User: The target is the catalytic subunit of a LigB-family aromatic ring-opening dioxygenase from Rheinheimera: MTPTLAPVLYLPHGGGPLPLLGDPNHQALTQFITGLGNKLAPPAAILVISAHWETAQPALTAADNPALLFDYSGFPAQSYQLSYPAPGAPELAAEIAEKLQQAGFSTQLNTSRGWDHGVFVPLLMLRPQADIPVLQLSLLKGLDAKTHIALGEAISFLRAQNVLIIGSGMSFHNMQAFFNTNLVSDAQLEAFNQYFIDSLQPQYSYAEQVQRLINWQQAPDARLMHPREEHLLPLHVCFGAAKGGTAHVLFNDKVLNKTVLAFGW

The starting nanobody, numbered sequentially along its chain, is: EVQLVESGGGLVQPGGSLRLSCAASDYTDGHHAFGWYRQAPGKGREFVAAIMDGDEPFYADSVKGRFTISRDNSKNTVYLQMNSLRAEDTAVYYCAAFAMGIGSPFYWGQGTQVTVSS

Modelled complex:
Amino acid sequence: MTPTLAPVLYLPHGGGPLPLLGDPNHQALTQFITGLGNKLAPPAAILVISAHWETAQPALTAADNPALLFDYSGFPAQSYQLSYPAPGAPELAAEIAEKLQQAGFSTQLNTSRGWDHGVFVPLLMLRPQADIPVLQLSLLKGLDAKTHIALGEAISFLRAQNVLIIGSGMSFHNMQAFFNTNLVSDAQLEAFNQYFIDSLQPQYSYAEQVQRLINWQQAPDARLMHPREEHLLPLHVCFGAAKGGTAHVLFNDKVLNKTVLAFGW
Amino acid sequence: EVQLVESGGGLVQPGGSLRLSCAASDYTDGHHAFGWYRQAPGKGREFVAAIMDGDEPFYADSVKGRFTISRDNSKNTVYLQMNSLRAEDTAVYYCAAFAMGIGSPFYWGQGTQVTVSS
Repeated sequence: MTPTLAPVLYLPHGGGPLPLLGDPNHQALTQFITGLGNKLAPPAAILVISAHWETAQPALTAADNPALLFDYSGFPAQSYQLSYPAPGAPELAAEIAEKLQQAGFSTQLNTSRGWDHGVFVPLLMLRPQADIPVLQLSLLKGLDAKTHIALGEAISFLRAQNVLIIGSGMSFHNMQAFFNTNLVSDAQLEAFNQYFIDSLQPQYSYAEQVQRLINWQQAPDARLMHPREEHLLPLHVCFGAAKGGTAHVLFNDKVLNKTVLAFGW
Repeated sequence: EVQLVESGGGLVQPGGSLRLSCAASDYTDGHHAFGWYRQAPGKGREFVAAIMDGDEPFYADSVKGRFTISRDNSKNTVYLQMNSLRAEDTAVYYCAAFAMGIGSPFYWGQGTQVTVSS
């Protein structure tokens, strides 16, 4: 048994395929994720929780060679010709499903769904070699914060098996605000972001951190920042998977001219 | 470089309707997001509506339910249907395009005047 635990990363995935198209408003993000990938030791597998898959009960991709699911529209033709030929991990998916069932989550294996852009966009930057097995775990409909922390806790055992866990979302996600620059000020967004930076600091006990993440809507202007929280909740899964480990702010910079965060454990 | 030409502005009574058009030219083979913005006298430019392929349009709260943005890709044209016009809708209306999608540099048209007055 190794004493080293694989990381848990909450990463912004940006706007559709734009990080991969050389968009200047994603340059800081692409440099960050590429640089992070260069520093990481190769994991045995990568598990991604994307904002873009929600199911009533947890679902895991379990195909041997999943395809990409191009779940965006309105982008140049090359955006639909992207390739990430990593193998799936169907035996690991079955093991995860058993652990989730033991934790009280009725869990489904999905042998036909491919990986959505919340999976393949960050992975194309992080591990372009596509040589590590990948699987995806869904978010749960209802978007309950406590339930997603518990989901994360149930998968924490993967860290001791050298499985990299990635929550893929955006710590700010209001689509209108990307067009309407007056909707959200920099000061409002900084105050919102500070709530999460503070909540994950050791000045709070683990129980207090749990409560602050469950009560994320108490953050300043929280519903303006997330009219719907599917892009935030991968953070809650990551937090649960880290089981009270110390979080580090890995990224605090602009994507599409709005400041977003990445965390690592 | 995208060039944008607005038309359809004019003088209209309160409660009336106008349809603005924005013809885009020199369009590259990309998909673009388009928006309408407006600037009233003595005020800053404000967001009105935006559209991109594959997504529902976005509207400022002040125009939601009265204005409709639409796009005709065969004519390379973006429209703003303005109904139930009010005096506070008086402004120069600008069409905007985003190269390569949202978050890219804006391209602006010259603007078209809309005046709502009895």

Model: Every structure and change in binding described here is a computed prediction, not a measurement.

User: Is the binder substitution H31F a help, a hindrance, or neither?

Model: A predicted help, so it enters the parent sequence. In the binder's CDR1, His31 rests against target Gly74 and Phe75, whereas Phe31 only grazes Gly74. The contacts do not explain the gain.

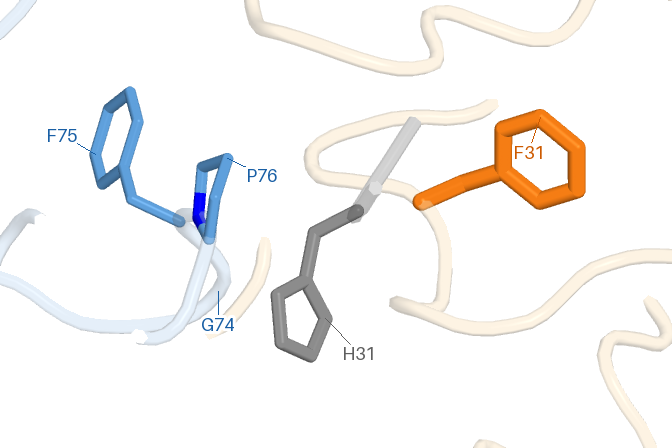
H31F beside target Gly74, Phe75 and Pro76, with the old side chain gray, the new one orange and target residues blue. These views use one predicted model apiece and draw its polar contacts as dashes; some don't hold up in repeat predictions, and the text doesn't count them.

User: How does H32Y fare against the parent sequence?

Model: It is predicted to fare far worse and is dropped. His32 in CDR1 lies against target Phe75, but the tyrosine variant cannot be placed reliably on the target. Its larger ring or its hydroxyl may be hard to accommodate.

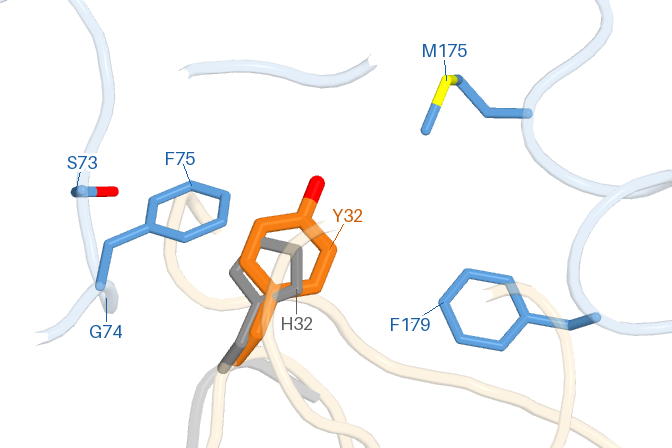
H32Y laid onto the parent's pose, near target Gly74, Phe75, Met175 and Phe179.

User: I'm worried D53L/S104H might wreck binding. Should I be?

Model: Yes, binding is predicted to worsen, so the parent sequence stays. Asp53 in CDR2 hydrogen-bonds with target Ser73 and Gly74, and Ser104 in CDR3 with target Asp23. The variant has no dependable pose. Leucine cannot make a side-chain hydrogen bond and histidine is much larger than serine, so either could disturb these polar contacts.

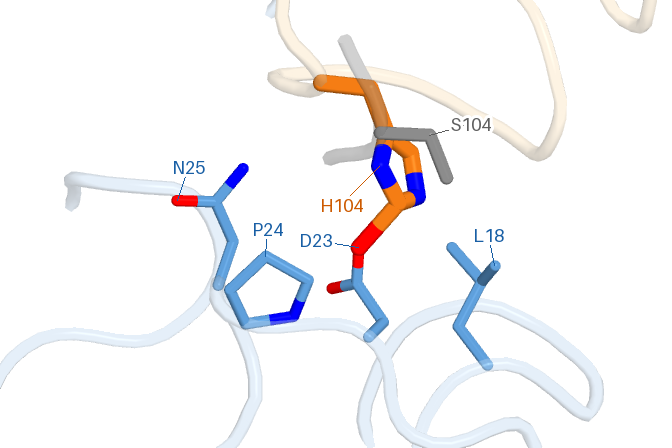
S104H with target Leu18, Asp23, Pro24 and Asn25.

User: Does A50S/F58Y/M100R bind less or more avidly than the parent sequence?

Model: Far less avidly, by prediction, and it is not kept. In the parent, binder Ala50 and Phe58 both meet target Phe179, Phe58 also reaches target Met175 and Gln176, and binder Met100 touches target Leu21. The variant's placement is uncertain. All three substitutions add polarity at largely hydrophobic contacts, which is a plausible cost.

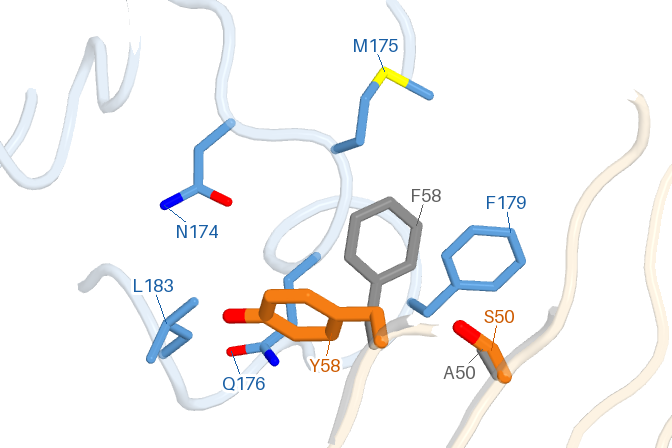
F58Y and A50S laid onto the parent's pose, near target Met175, Gln176 and Phe179.

User: What verdict would you give H32F/M100L/G101V?

Model: Unfavourable; predicted binding goes down, and the parent sequence stands. Binder Phe32 keeps target Phe75 and adds Gly74, while Leu100 trades target Leu21 for Leu18, Phe75 and Pro76. Val101 loses the glycine's faint contact with target Leu18. The binder also shifts, and its Ile102 leaves target Phe178 and Phe179, a loss that may outweigh the new contacts.

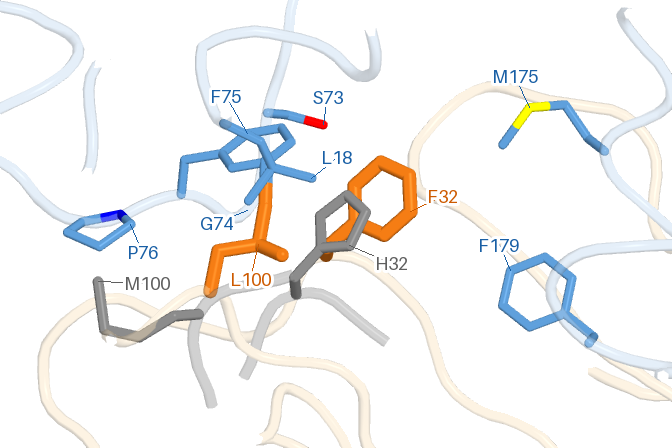
M100L and H32F with target Leu18, Gly74, Phe75 and Pro76.

User: Would you call F98R/I102V a help, a hindrance, or neither?

Model: A predicted hindrance, so neither is carried forward. In CDR3, Phe98 sits against target Phe179, and Ile102 against both Phe178 and Phe179. Arg98 only brushes Phe178, and Val102 holds no lasting contact. Binder Met100 picks up target Pro76, but that apparently does not make up for the packing lost on these helical aromatic residues.

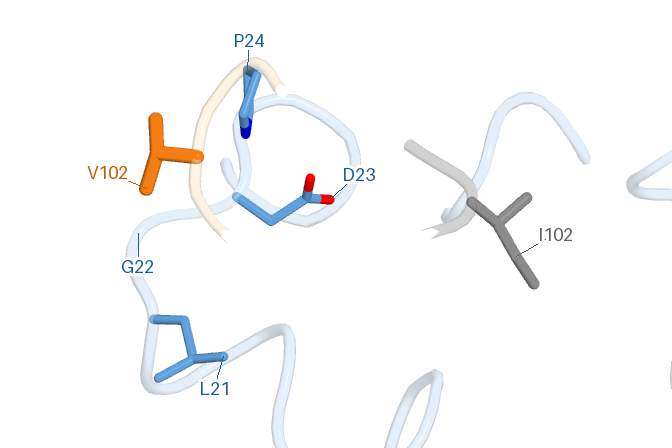
I102V near target Leu21, Gly22, Asp23 and Pro24, with the parent laid onto the new pose.

User: How does M52I/G101F compare with the parent sequence?

Model: It is expected to fare worse and is set aside. Binder Met52 lies against target Met175 and Phe179, and binder Gly101 skims target Leu18. No reliable pose emerges for the variant. Branching at 52 or a bulky ring in place of a flexible glycine could each spoil the fit.

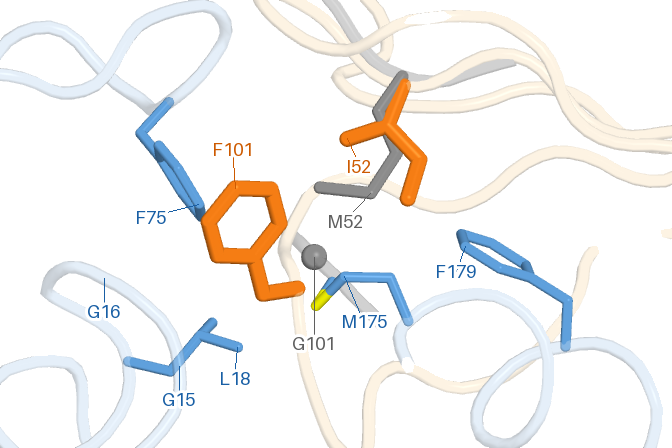
M52I/G101F laid onto the parent's pose, near target Leu18, Phe75, Met175 and Phe179.

User: Should I worry that D29S/I102S harms binding?

Model: Yes, modelled binding weakens, and the parent sequence is unchanged. Binder residue 29 moves from the edge of target Pro76 onto Ser73. Ser102 gives up the isoleucine's contacts with target Phe178 and Phe179 for hydrogen bonds to target His173 and the Gly14 backbone. The pose changes, with binder Phe106 gaining target Phe179 as binder Phe58 loses it. New hydrogen bonds may bring little when their partners must first shed water.

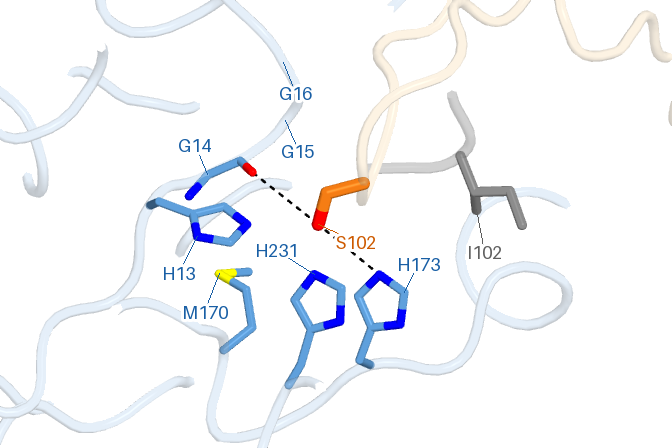
I102S near target His13, Gly14 and His173, with the parent laid onto the new pose.

User: Would G101E/I102V/G103A bind more avidly or less?

Model: Much less avidly, the prediction says, so it is discarded. In the parent's CDR3, Gly101 grazes target Leu18, Ile102 meets target Phe178 and Phe179, and the Gly103 backbone hydrogen-bonds to target Asn25. The variant has no trustworthy pose. Replacing both glycines may restrict the loop's shape, and a charge may sit poorly beside the target leucine.

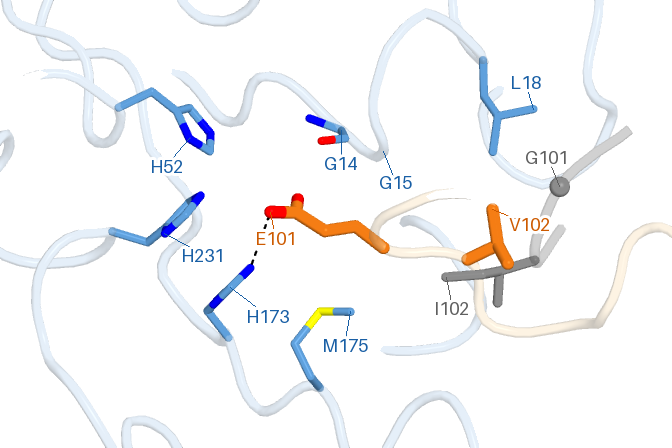
I102V and G101E with target Leu18, His52, His173 and Met175.

User: What is your verdict on A50L/I102L?

Model: Strongly unfavourable; computed binding falls sharply, and the pair is left behind. Binder Ala50 and Ile102 both adjoin target Phe179 in the parent, but where the variant sits is unclear. Both positions stay hydrophobic, so shape is the likelier problem, perhaps crowding where leucine replaces the small alanine.

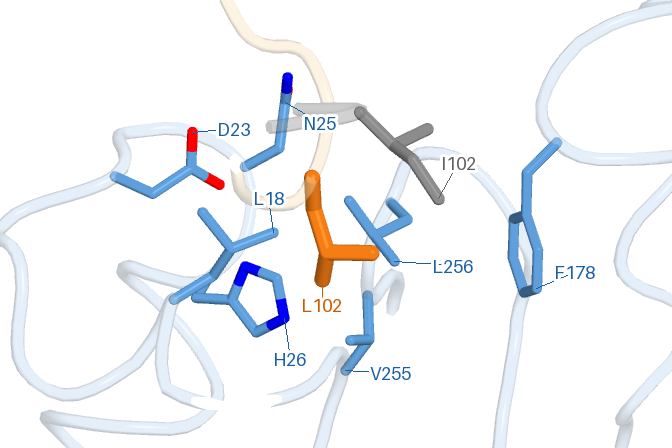
I102L laid onto the parent's pose, near target Leu18, Asn25, Phe178 and Leu256.

User: Does D29T/F98R/G103Q help, hinder, or do neither?

Model: It is predicted to hinder greatly, and the parent sequence remains. Binder Asp29 lightly touches target Pro76, Phe98 leans on target Phe179, and the Gly103 backbone bonds to target Asn25. The new contacts cannot be assigned reliably. Both variants carrying F98R lose, which suggests that a charge is a poor replacement for this ring, though neither isolates it.

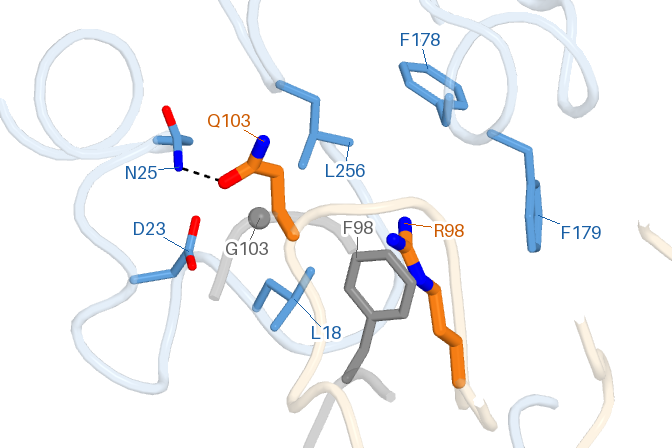
G103Q and F98R with target Asp23, Asn25, Phe178 and Phe179.

User: How does G30D fare against the target?

Model: About as well as the parent sequence, by prediction, so it is not adopted. Gly30 in CDR1 has no persistent contact, and Asp30 only just reaches target Gly74. The position seems peripheral enough to tolerate the charge.

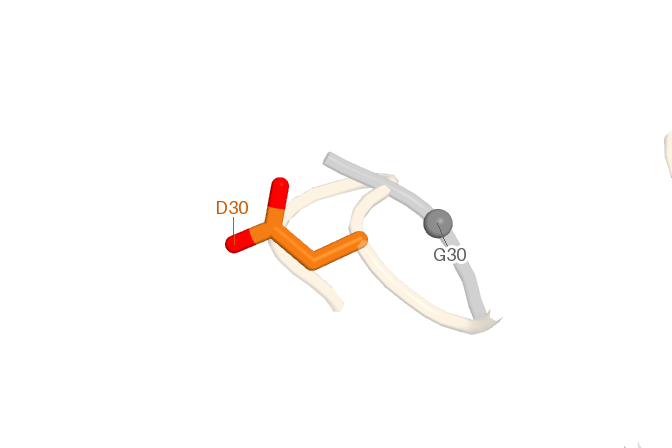
G30D, with no target residue close enough to be drawn.

User: I'm worried about what H32F/I102V does to binding. Should I be?

Model: No, it is predicted to enhance it, and this becomes the parent sequence. Where His32 rests on target Phe75, Phe32 lightly touches Ser73, Gly74, Phe75, Met175 and Phe179. Binder residue 102 moves from target Phe178 and Phe179 to Leu21. Meanwhile binder Met100 gains target Phe75 and Phe178, and the binder's Gly103 backbone bonds to target Asp23.

The gain may come from CDR3 resettling, with methionine covering the ring of Phe178. Neither substitution can take sole credit, and both appear in earlier losing combinations, so context seems to matter.

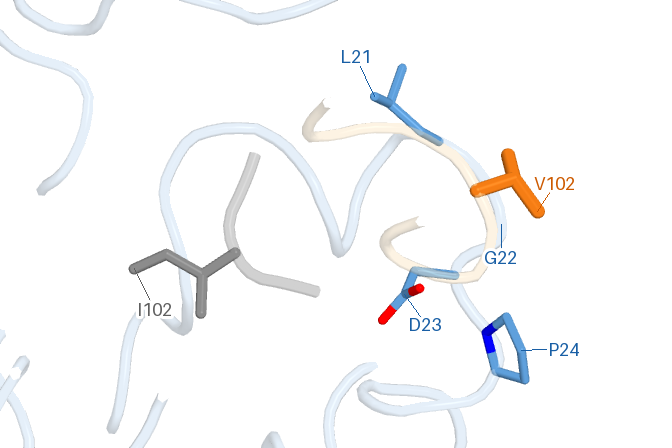
I102V near target Leu21, Gly22, Asp23 and Pro24, with the previous parent laid onto the new pose.

User: Is D29E/D53E/Y59K a less or more avid binder than the parent sequence?

Model: Far less avid in the prediction, so it is not retained. Binder Glu53 engages target Ser73 and Gly74, where Asp53 now only grazes Ser73. Glu29 loosens the contact with target Pro76, and Lys59, like the tyrosine, just brushes target Gln176. Binder Met100 gains target Pro76 but loses Phe178, and binder Gly103 loses its bond to target Asp23. These indirect losses may contribute, though they hardly explain so large a drop.

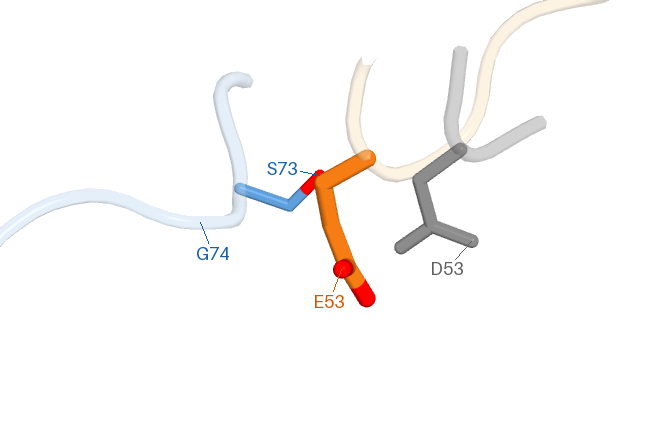
D53E with target Ser73 and Gly74.

User: What verdict does D53S/V102G/P105K get?

Model: Favourable; predicted binding goes up, and all three join the parent sequence. None of the new residues holds a steady contact, whereas Asp53 grazes target Ser73 and Val102 meets target Leu21; Pro105 has no steady partner either.

The binder shifts instead. Its Phe32 gains target Phe178, and its framework Tyr37 settles against target Phe179 and hydrogen-bonds to the Thr181 backbone. Binder Phe47, Met52 and Phe58 lose target Gln176, Phe179 and Met175, respectively. The benefit probably lies in the new seating, which cannot be traced to one substitution.

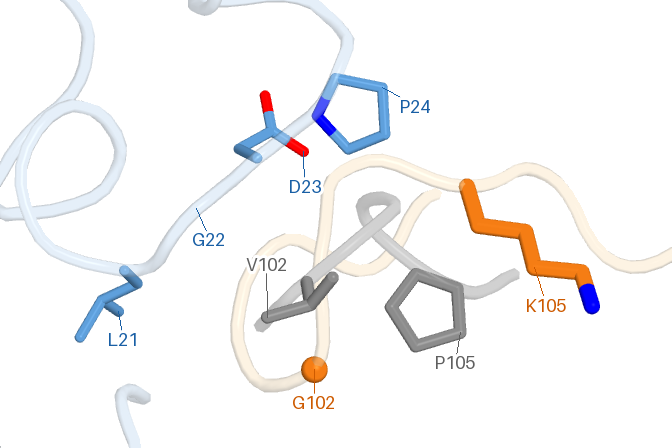
V102G and P105K with target Leu21, Gly22, Asp23 and Pro24.

User: Is M52I alone a help, a hindrance, or neither?

Model: A predicted hindrance, so Met52 stays. The methionine lies against target Met175, and isoleucine keeps that contact and adds Gln176. However, binder Phe32 loses target Phe178, and binder Phe58 loses target Phe179. The stiffer, branched side chain may nudge those aromatic pairs apart.

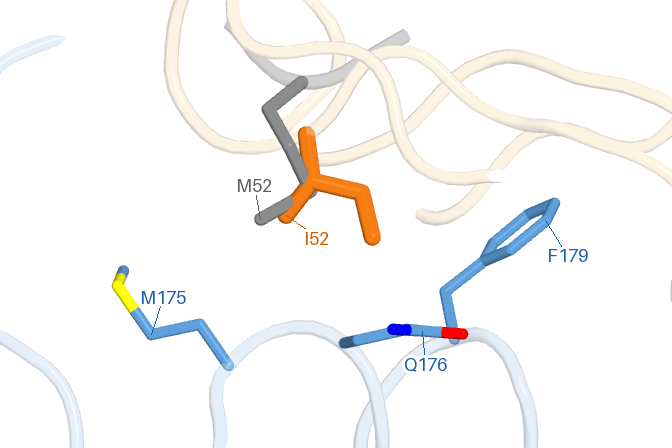
M52I with target Met175, Gln176 and Phe179.

User: Which design is best overall, and what does this target want from a binder?

Model: The best carries H31F/H32F/D53S/I102G/P105K relative to the start: EVQLVESGGGLVQPGGSLRLSCAASDYTDGFFAFGWYRQAPGKGREFVAAIMSGDEPFYADSVKGRFTISRDNSKNTVYLQMNSLRAEDTAVYYCAAFAMGGGSKFYWGQGTQVTVSS

It is predicted to bind far better than the starting nanobody, with moderate confidence in the modelled interface.

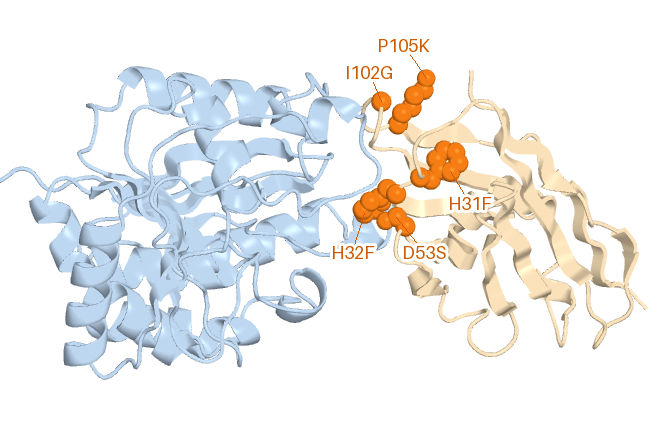
The final complex, with the target pale blue, the binder pale orange and side chains that differ from the start as orange spheres.

The predictions favour a hydrophobic, largely aromatic enclosure for target Phe179, built from binder Tyr37, Phe47, Phe58, Phe98 and Phe106, with small alanines at 33, 50 and 96. Beside it, binder Phe32 covers target Met175 and Phe178. Flexible methionines appear to suit binder position 52, against target Met175, and 100, against target Leu18, Phe75 and Leu256. For polar anchors, binder Tyr37 bonds to the target backbone at Phe179 and Thr181, and the small Ser104 bonds to target Asp23 and Asn25. Binder Phe31 is also favoured, as are Ser53, Gly102 and Lys105 together, though their own contacts do not explain why.

Tyrosine at 32 and isoleucine at 52 are each disfavoured on their own. With less certainty, because they come only in combinations, the predictions also argue against arginine at 98 or 100 and larger residues at 50, 101, 103 or 104. Above all, they favour keeping target Phe178 and Phe179 well covered over adding contacts at the margins.